A flat, mostly greasy protein surface with acidic side chains scattered across it poses an awkward chemical problem. A binder must cover the aromatic and aliphatic groups, answer the negative charges, and satisfy the exposed backbone of the strands and loops, all at once. The target here is a bacterial DUF4265 domain-containing protein, and the binder is a nanobody.

Target sequence: MDEETIIDIKMYVPEEASTGTYQVIKVSEHRYKLTNNDPFSEILTYGTTIEVLPEKKDNGALVFKKVYAESDYNLVVINLPISLNETEMRVVGQMIIDEGGYWEVIFGGMGYVNLPKTSTLNVITELNKLTKAKQEN

Starting nanobody: QVQLVESGGGLVQPGGSLRLSCVASGFTVSTYNMNWFRQAPGKEREFVAGVYAGKDKAYYADSVKGRFTVSRDDAKNTVYLQMNSLKPEDTGVYYCKRDWSPNAGALWGQGTQVTVSS

Here is the predicted structure of the unmutated complex.
């Protein structure tokens, strides 16, 4: 069964005075839901639904108009220690996924974690448990 | 199957320039966050520069800002690090890294040596 289709759109964001490529799901003719985070924006985060203008720029880029619906997720940005190994990251990553969340690593160590607003998972605490146990042994 | 191969390192005088390349095989670089790290002898690896998937924007460690430029050539599936105004402190092994994601683990190259010495 086909699920929601993730596509890339080219979009100019006037507040940033820049055009980027955004990973989204199309919700309706002029509305898209973000499926990853823009590390250069405080508002364009995973799960945010945006509206674009009907008119594209001359280069074919869509034009950001406004947030149509705020994300149902909270974003936490965590500076991951360089010593964190892949097994530890997979354990924590799976906890995030099991909560219905999303995660990605940007810029080589910045963990962008999106958790449903109803979640009580504390990712920093779980990371500390894994790395502290390794240090004490 | 999947791999990253760095090249372009060498011995250079202070004030000189080098351009490092990181060629990817088995995946498309433009869909991942790609980074450069370096490791001096006796020190931990440290972040140098990176490019975010889907944007022509980059992020730099403070120590290299204004001197280094990271870029990506999607047609060649390659990430570059242009290093200008090199200092002895820039000496180390430079690694290309693909960041972790829910769909794929992190991937490191084997590194390329950069030595800045008078």
């Amino acid at each position: 069964m086909d699920e929601e289709t993730i596509i890339d759109i080219k979009m100019y964001v006037p507040e940033e005075a820049s055009t980027g490529t955004y990973q989204v799901i199309k919700v309706s003719e002029h509305r898209y839901k973000l499926t990853n985070n823009d590390p250069f924006s405080e508002i364009l985060t995973y799960g945010t639904t945006i509206e674009v203008l009907p008119e594209k720029k001359d280069n074919g880029a869509l034009v950001f108009k406004k947030v149509y619906a705020e994300s149902d997720y909270n974003l936490v940005v965590i500076n991951l220690p360089i010593s964190l190994n892949e097994t530890e990251m997979r354990v924590v990553g799976q906890m995030i996924i099991d909560e219905g969340g999303y995660w990605e690593v940007i810029f080589g160590g910045m963990g962008y974690v999106n958790l449903p607003k109803t979640s009580t998972l504390n990712v920093i605490t779980e990371l500390n448990k894994l790395t502290k146990a390794k240090q004490e042994n | 199957q999947v791999q990253l191969v760095e090249s372009g390192g060498g011995l250079v005088q202070p004030g000189g320039s080098l351009r490092l390349s990181c060629v990817a095989s088995g995946f498309t670089v433009s869909t991942y966050n790609m980074n450069w790290f370096r490791q001096a002898p006796g020190k931990e690896r440290e972040f140098v520069a990176g490019v975010y998937a889907g944007k022509d924007k980059a992020y730099y460690a403070d120590s290299v800002k204004g001197r280094f430029t990271v870029s990506r050539d999607d047609a060649k599936n390659t990430v570059y690090l242009q290093m200008n105004s090199l200092k002895p402190e820039d000496t180390g092994v430079y690694y290309c890294k693909r960041d972790w994601s829910p769909n794929a683990g992190a991937l490191w190259g084997q590194g390329t040596q950069v030595t800045v010495s008078s």

Binder residues are numbered straight along the chain, not by an antibody scheme. Every structure and every change in binding described here comes out of a computational model; none has been observed in an experiment. Each round tries one or more substitutions on the baseline, the best design so far.

Problem: In CDR1, the binder's N35 lies against the target's F107, and its side chain hydrogen-bonds to the backbone of G108. In CDR3, the binder's A106 makes only slight contact with the target's E86. What happens with N35D and A106V together?

Solution: The pair is predicted to weaken binding, and the baseline stays. The model gives no dependable placement for either new side chain, so the contacts cannot explain the loss. One possible cause is that D35 brings a negative charge next to a greasy ring, but A106V may share the blame.

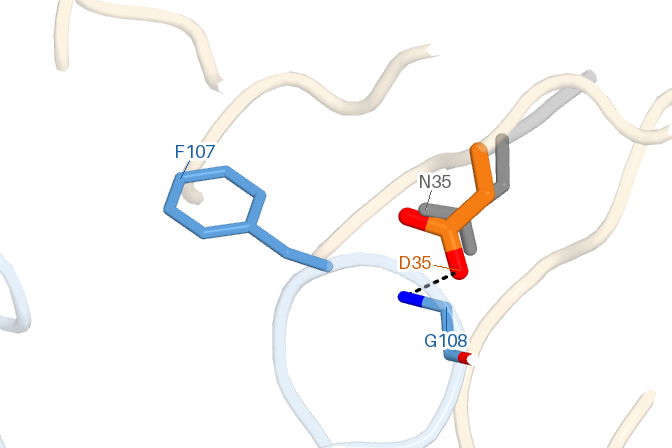
N35D in CDR1, with the target's F107 and G108; the old side chain is gray, the new one orange and the target's residues blue. Here and below, any dashes link polar atoms that lie close in one sampled model; the text counts only contacts that most of the models share.

Problem: P102, in CDR3, rests on the target's W103 and has no side-chain group for hydrogen bonding. What does P102S change?

Solution: Almost nothing, by the score: the two designs come out about level, and P102 stays in the baseline. Yet the contacts do shift. S102 hydrogen-bonds to W103 through both backbone and side chain, and it touches the target's I97 and Y102. Probably the small polar side chain trades greasy contact for hydrogen bonds at roughly equal value.

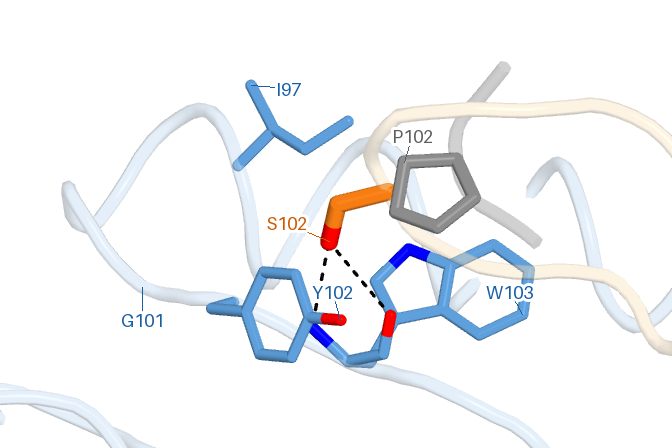
P102S in CDR3, near the target's I97, G101, Y102 and W103.

Problem: N33, in CDR1, hydrogen-bonds through its side chain to the backbone of the target's V105 and touches I106. Suppose N33Y is combined with A106K, which sets a positive charge near the target's E86. Does the larger, charged pair do better?

Solution: It is far less likely to bind, by the model, and neither substitution is kept. Neither new side chain is placed with any confidence. Tyrosine is much bulkier than asparagine, which may be too much for this spot, though the round cannot separate Y33 from K106. Whatever attraction K106 has for E86, it does not rescue the pair.

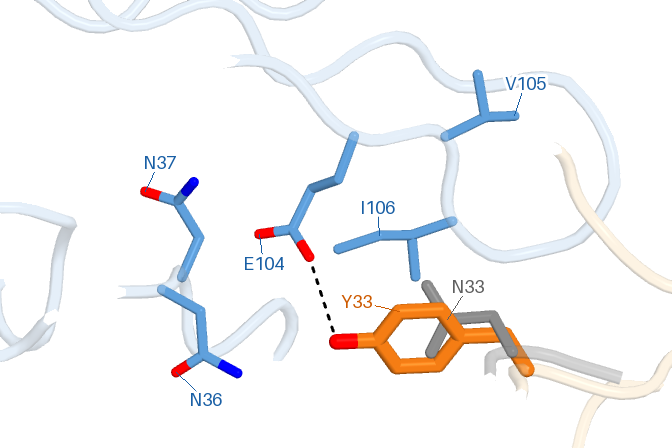
N33Y in CDR1, with the target's N36, N37, E104, V105 and I106.

Problem: P102S returns, this time with A104E. The binder's A104, also in CDR3, has no lasting contact with the target, while P102 still sits on W103. Does the company of a glutamate matter?

Solution: This pair is superior by the score, so S102 and E104 both enter the baseline. S102 again hydrogen-bonds to W103 and touches I97 and Y102, but the binder's E104 makes no steady contact. Since P102S alone was about neutral, the glutamate seems to matter in this pairing; the contacts do not show how.

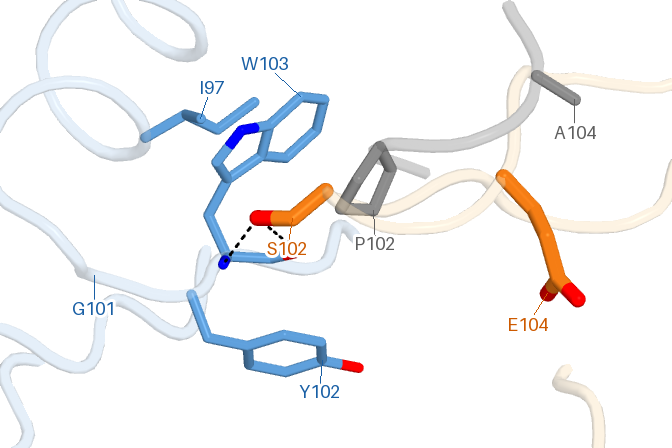
P102S and A104E in CDR3, with the target's I97, G101, Y102 and W103.

Problem: D99, at the start of the CDR3 contacts, touches the target's V105 and I106, and its side chain hydrogen-bonds to the backbone of F107. With so much grease nearby, would D99M suit the site better?

Solution: The model expects it to hurt badly, and D99 stays. M99 still lies against V105 and reaches G108, but the hydrogen bond to F107 is gone. The likely reason is polarity: methionine's side chain cannot replace what the carboxylate gives that backbone.

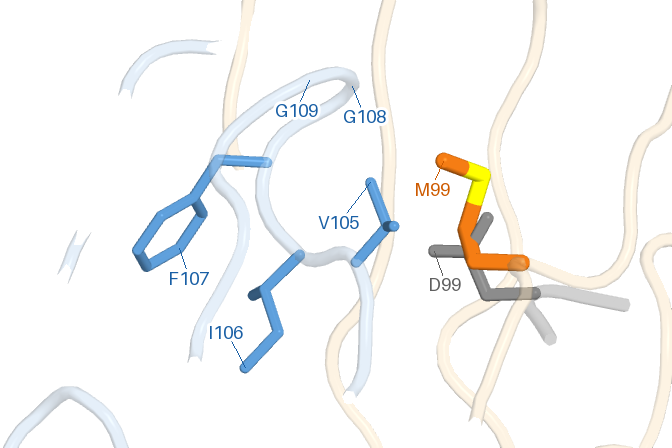
D99M in CDR3, with the target's V105, I106, F107, G108 and G109.

Problem: K55, in CDR2, forms salt bridges with the target's E16 and D38, hydrogen-bonds to Y22 and lies against F40. K55R keeps the positive charge. Is charge all that counts?

Solution: Apparently not, since the substitution is predicted to weaken binding and K55 is retained. R55 keeps both salt bridges, but its contacts with Y22 and F40 disappear. The larger arginine head probably fits this pocket of mixed partners less well than lysine does.

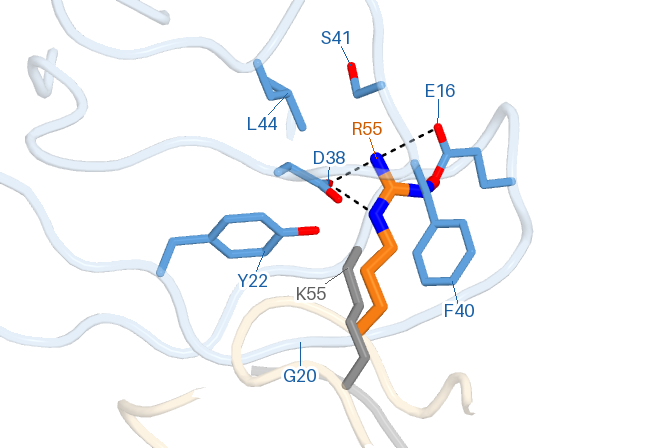
K55R in CDR2, with the target's E16, G20, Y22, D38, F40, S41 and L44.

Problem: Position 99 is tested again, with D99L, alongside G50K in CDR2. The baseline's D99 has its hydrogen bond to the F107 backbone, while G50 only grazes F107. Can a different greasy side chain, plus a new charge, succeed?

Solution: By the score the double change is far inferior, and the baseline is untouched. Neither L99 nor K50 gets a trustworthy position. Leucine, like methionine, cannot make aspartate's hydrogen bond, which probably costs something here; how much K50 adds is unknown.

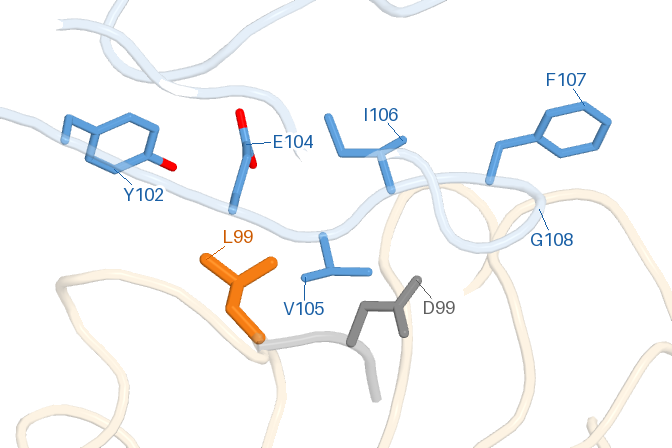
D99L in CDR3, with the target's Y102, E104, V105, I106, F107 and G108.

Problem: G54, in CDR2, shares a backbone-to-backbone hydrogen bond with the target's T21. S102 hydrogen-bonds to W103 and touches I97 and Y102. What if both positions gain charge, through G54D and S102K?

Solution: A large predicted loss follows, so G54 and S102 remain. The model cannot settle on a position for either new side chain. Both substitutions put a bulkier, charged group where a small neutral residue had been, a plausible reason for the loss, but the round does not say which one matters more.

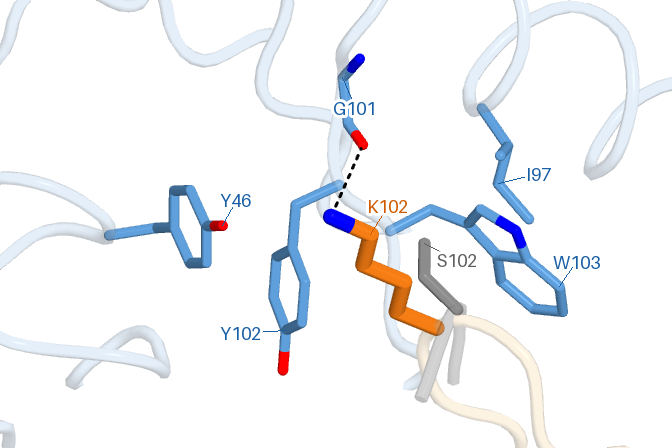
S102K in CDR3, with the target's Y46, I97, G101, Y102 and W103.

Problem: Now position 54 changes alone, and without charge: G54L. The glycine offers only its backbone hydrogen bond to T21. Could a greasy side chain add useful contact?

Solution: It adds contact, yet the design is far less likely to bind, by the model, and G54 stays. L54 keeps the hydrogen bond to T21 and also touches T21, Y22 and N36. The listed contacts therefore don't explain the drop; the added bulk may carry a cost they do not show.

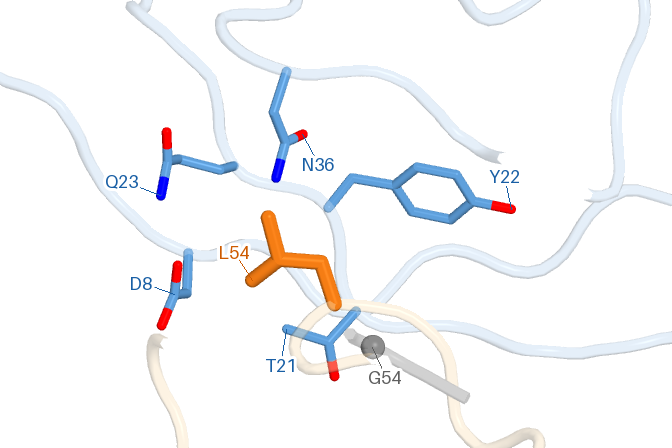
G54L in CDR2, with the target's D8, T21, Y22, Q23 and N36.

Problem: T31, in CDR1, lies against the target's D8, and S102 holds its hydrogen bonds to W103. The round pairs T31Y with S102Y. Do two aromatic rings help on a surface rich in aromatics?

Solution: They are expected to hurt, and by a wide margin, so the baseline keeps T31 and S102. Neither tyrosine is placed reliably. A ring is much larger than either side chain it replaces, so crowding is a fair guess, but the loss can't be assigned to one position.

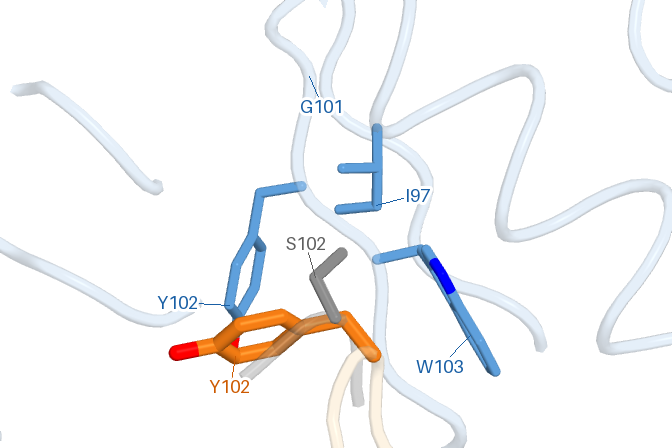
S102Y in CDR3, with the target's I97, G101, Y102 and W103.

Problem: Y32 and M34, both in CDR1, hardly meet the target: Y32 has no lasting contact and M34 only brushes F107. What do Y32R and M34P do?

Solution: No real change is predicted, and the baseline keeps Y32 and M34. R32 makes only a marginal approach to the target's Q23, and P34 makes no steady contact. That fits two positions that contribute little directly to the interface.

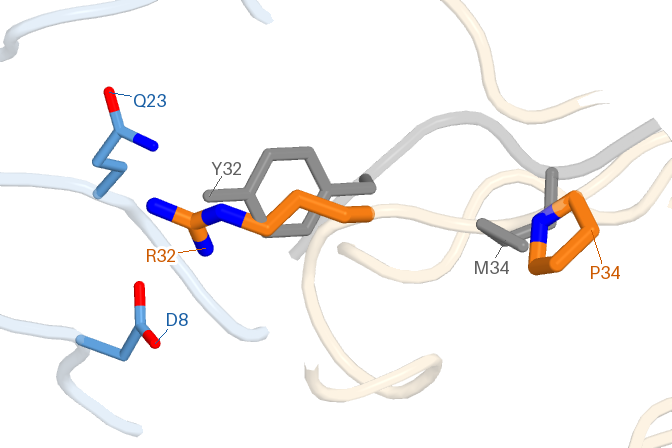
Y32R and M34P in CDR1, with the target's D8 and Q23.

Problem: Y52, in CDR2, lies against the target's P39, F40 and F107. S101, in CDR3, touches the target's Y102 and E104. Y52F removes a hydroxyl, and S101I swaps a small polar side chain for a greasy one. Is the more hydrophobic pair an improvement?

Solution: It is inferior by the score, and both old residues stay. F52 keeps its neighbors and adds I106, while I101 keeps Y102 but loses the target's E104. The loss of polarity may be what hurts, but the two substitutions cannot be told apart.

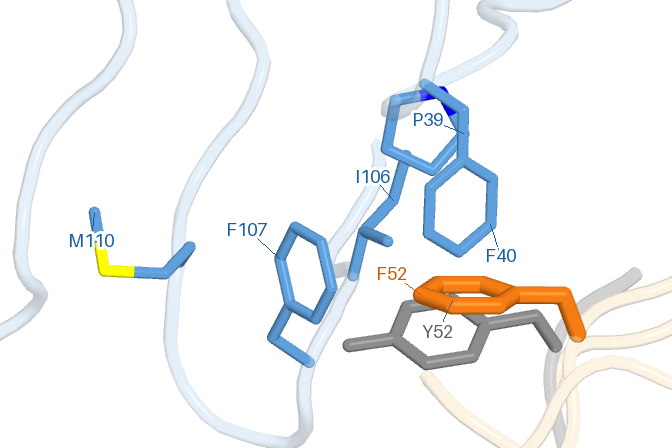
Y52F in CDR2, with the target's P39, F40, I106, F107 and M110.

Problem: T31 still rests on the target's D8, and N103, in CDR3, has only a glancing contact with Y102. What do two positive charges do, as T31R and N103R?

Solution: The pair is predicted to strengthen binding, and R31 and R103 join the baseline. R31 forms a salt bridge with D8, and its backbone hydrogen-bonds to Q23. The side chain of R103 hydrogen-bonds to the backbone of the target's T35 and lies against Y102. Opposite charges meeting at D8 are a likely part of the gain, though the two arginines are not separated.

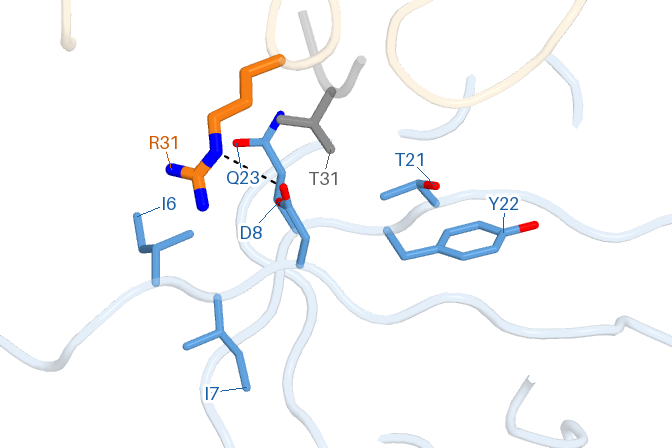
T31R in CDR1, with the target's I6, I7, D8, T21, Y22 and Q23.

Problem: S102 has its hydrogen bonds to W103, and R103 now has one to the backbone of T35. What if both become larger or greasier, through S102L and R103Y?

Solution: The model forecasts a large loss, and the baseline holds. L102 still touches I97, Y102 and W103, and its backbone hydrogen-bonds to the target's R90, but the bonds S102 made to W103 are lost. Y103 has only a faint contact with R90. Losing polar partners at both positions probably hurts; the split between them is open.

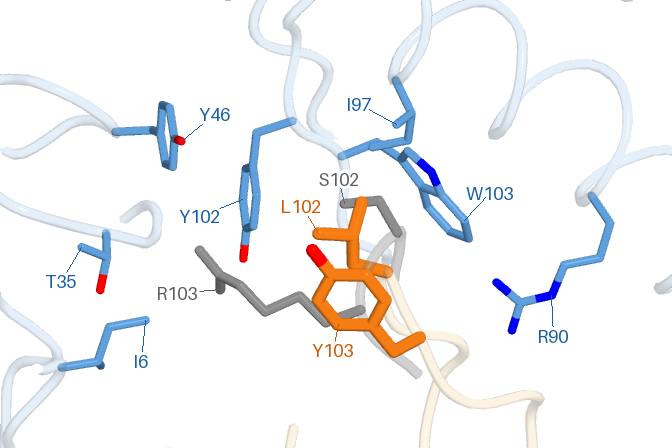
S102L and R103Y in CDR3, with the target's I6, T35, Y46, R90, I97, Y102 and W103.

Problem: In the current baseline, N33 makes only light contact with V105 and I106, and N35 only light contact with F107 and G108. What happens when both CDR1 side chains shrink, as N33S and N35G?

Solution: The smaller pair is more likely to bind, by the model, so S33 and G35 are carried forward. S33 lies against F107, G35 has no steady contact, and the framework residue F37 now touches F107 as well. Perhaps less polar bulk beside these greasy residues is an advantage, but the pair's credit is shared.

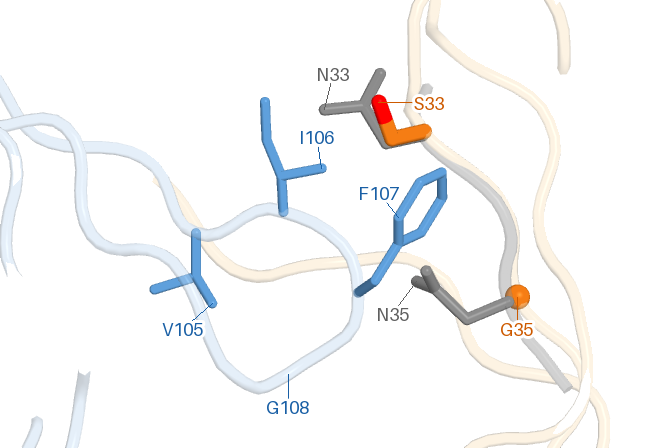
N33S and N35G in CDR1, with the target's V105, I106, F107 and G108.

Problem: S101 touches the target's E104 and little else. S101G takes its side chain away entirely. Is anything lost?

Solution: On the contrary, the change is expected to help, and G101 enters the baseline. The backbone of G101 hydrogen-bonds to the target's R90, and Y52 gains a hydrogen bond to N36. With no side chain to accommodate, the loop may settle more easily against the surface.

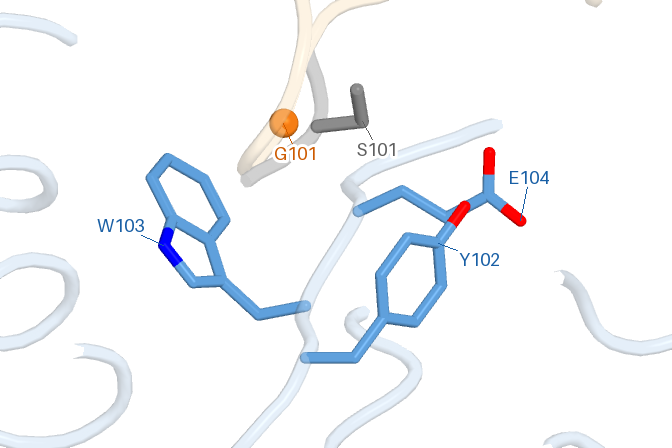
S101G in CDR3, with the target's Y102, W103 and E104.

Problem: R103 hydrogen-bonds through its side chain to the backbone of T35 and lies against T35 and Y102. R103Y now stands alone. Can an aromatic ring take over?

Solution: Binding is predicted to be much weaker, and R103 remains. Y103 has no steady contact with the target, and Y52 loses its hydrogen bonds to N36 and to the backbone of N37. Tyrosine lacks arginine's length and charge, which probably explains why it does not replace those contacts.

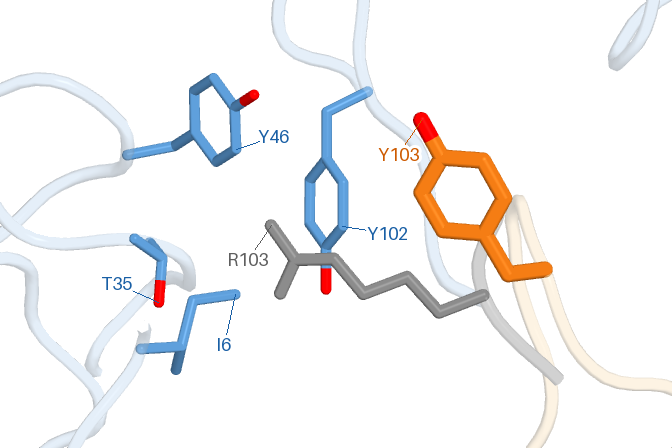
R103Y in CDR3, with the target's I6, T35, Y46 and Y102.

The best design overall is therefore the baseline that came out of S101G. It carries T31R, N33S, N35G, S101G, P102S, N103R and A104E, and the model rates it far above the starting nanobody.

Best design: QVQLVESGGGLVQPGGSLRLSCVASGFTVSRYSMGWFRQAPGKEREFVAGVYAGKDKAYYADSVKGRFTVSRDDAKNTVYLQMNSLKPEDTGVYYCKRDWGSREGALWGQGTQVTVSS

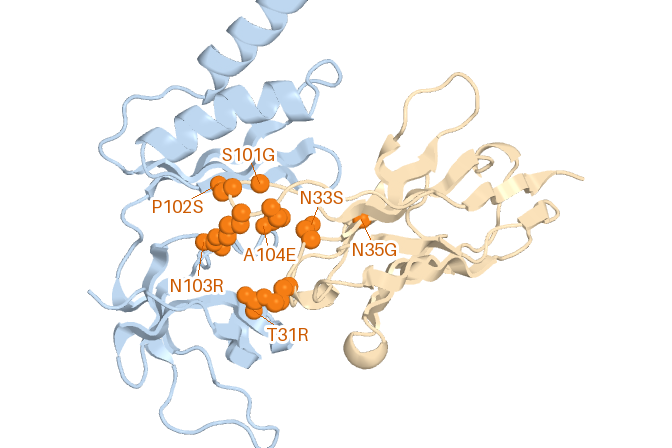
The whole complex, target pale blue and binder pale orange, with the side chains that differ from the start shown as orange spheres.

What does this target want from a binder? The predictions favor a positive charge at two places. K55 meets E16 and D38, and lysine is preferred there even to arginine. R31 meets D8, though its benefit was seen only together with R103. At 103, arginine is clearly favored over tyrosine.

Position 99 favors aspartate, whose side chain reaches the F107 backbone: methionine alone is predicted to cost a great deal, and leucine fails in company with G50K. Position 102 appears to suit a small polar serine bonded to W103. Lysine, tyrosine and leucine all appear there in losing designs, but always with a second substitution. Y52 also seems worth keeping, with the same caution, for its contacts with N36, N37 and P39.

Small residues are favored where the binder lies close. Glycine at 54 is strongly preferred to leucine, glycine at 101 to serine, and the S33 and G35 pair to two asparagines. W100 covers W103 and V105 throughout, but it was never varied, so its importance is only inferred.

What the predictions advise against is adding bulk at 54, trading D99 for a greasy side chain, or assuming that more contact means better binding. G54L gained contacts and still fell far behind.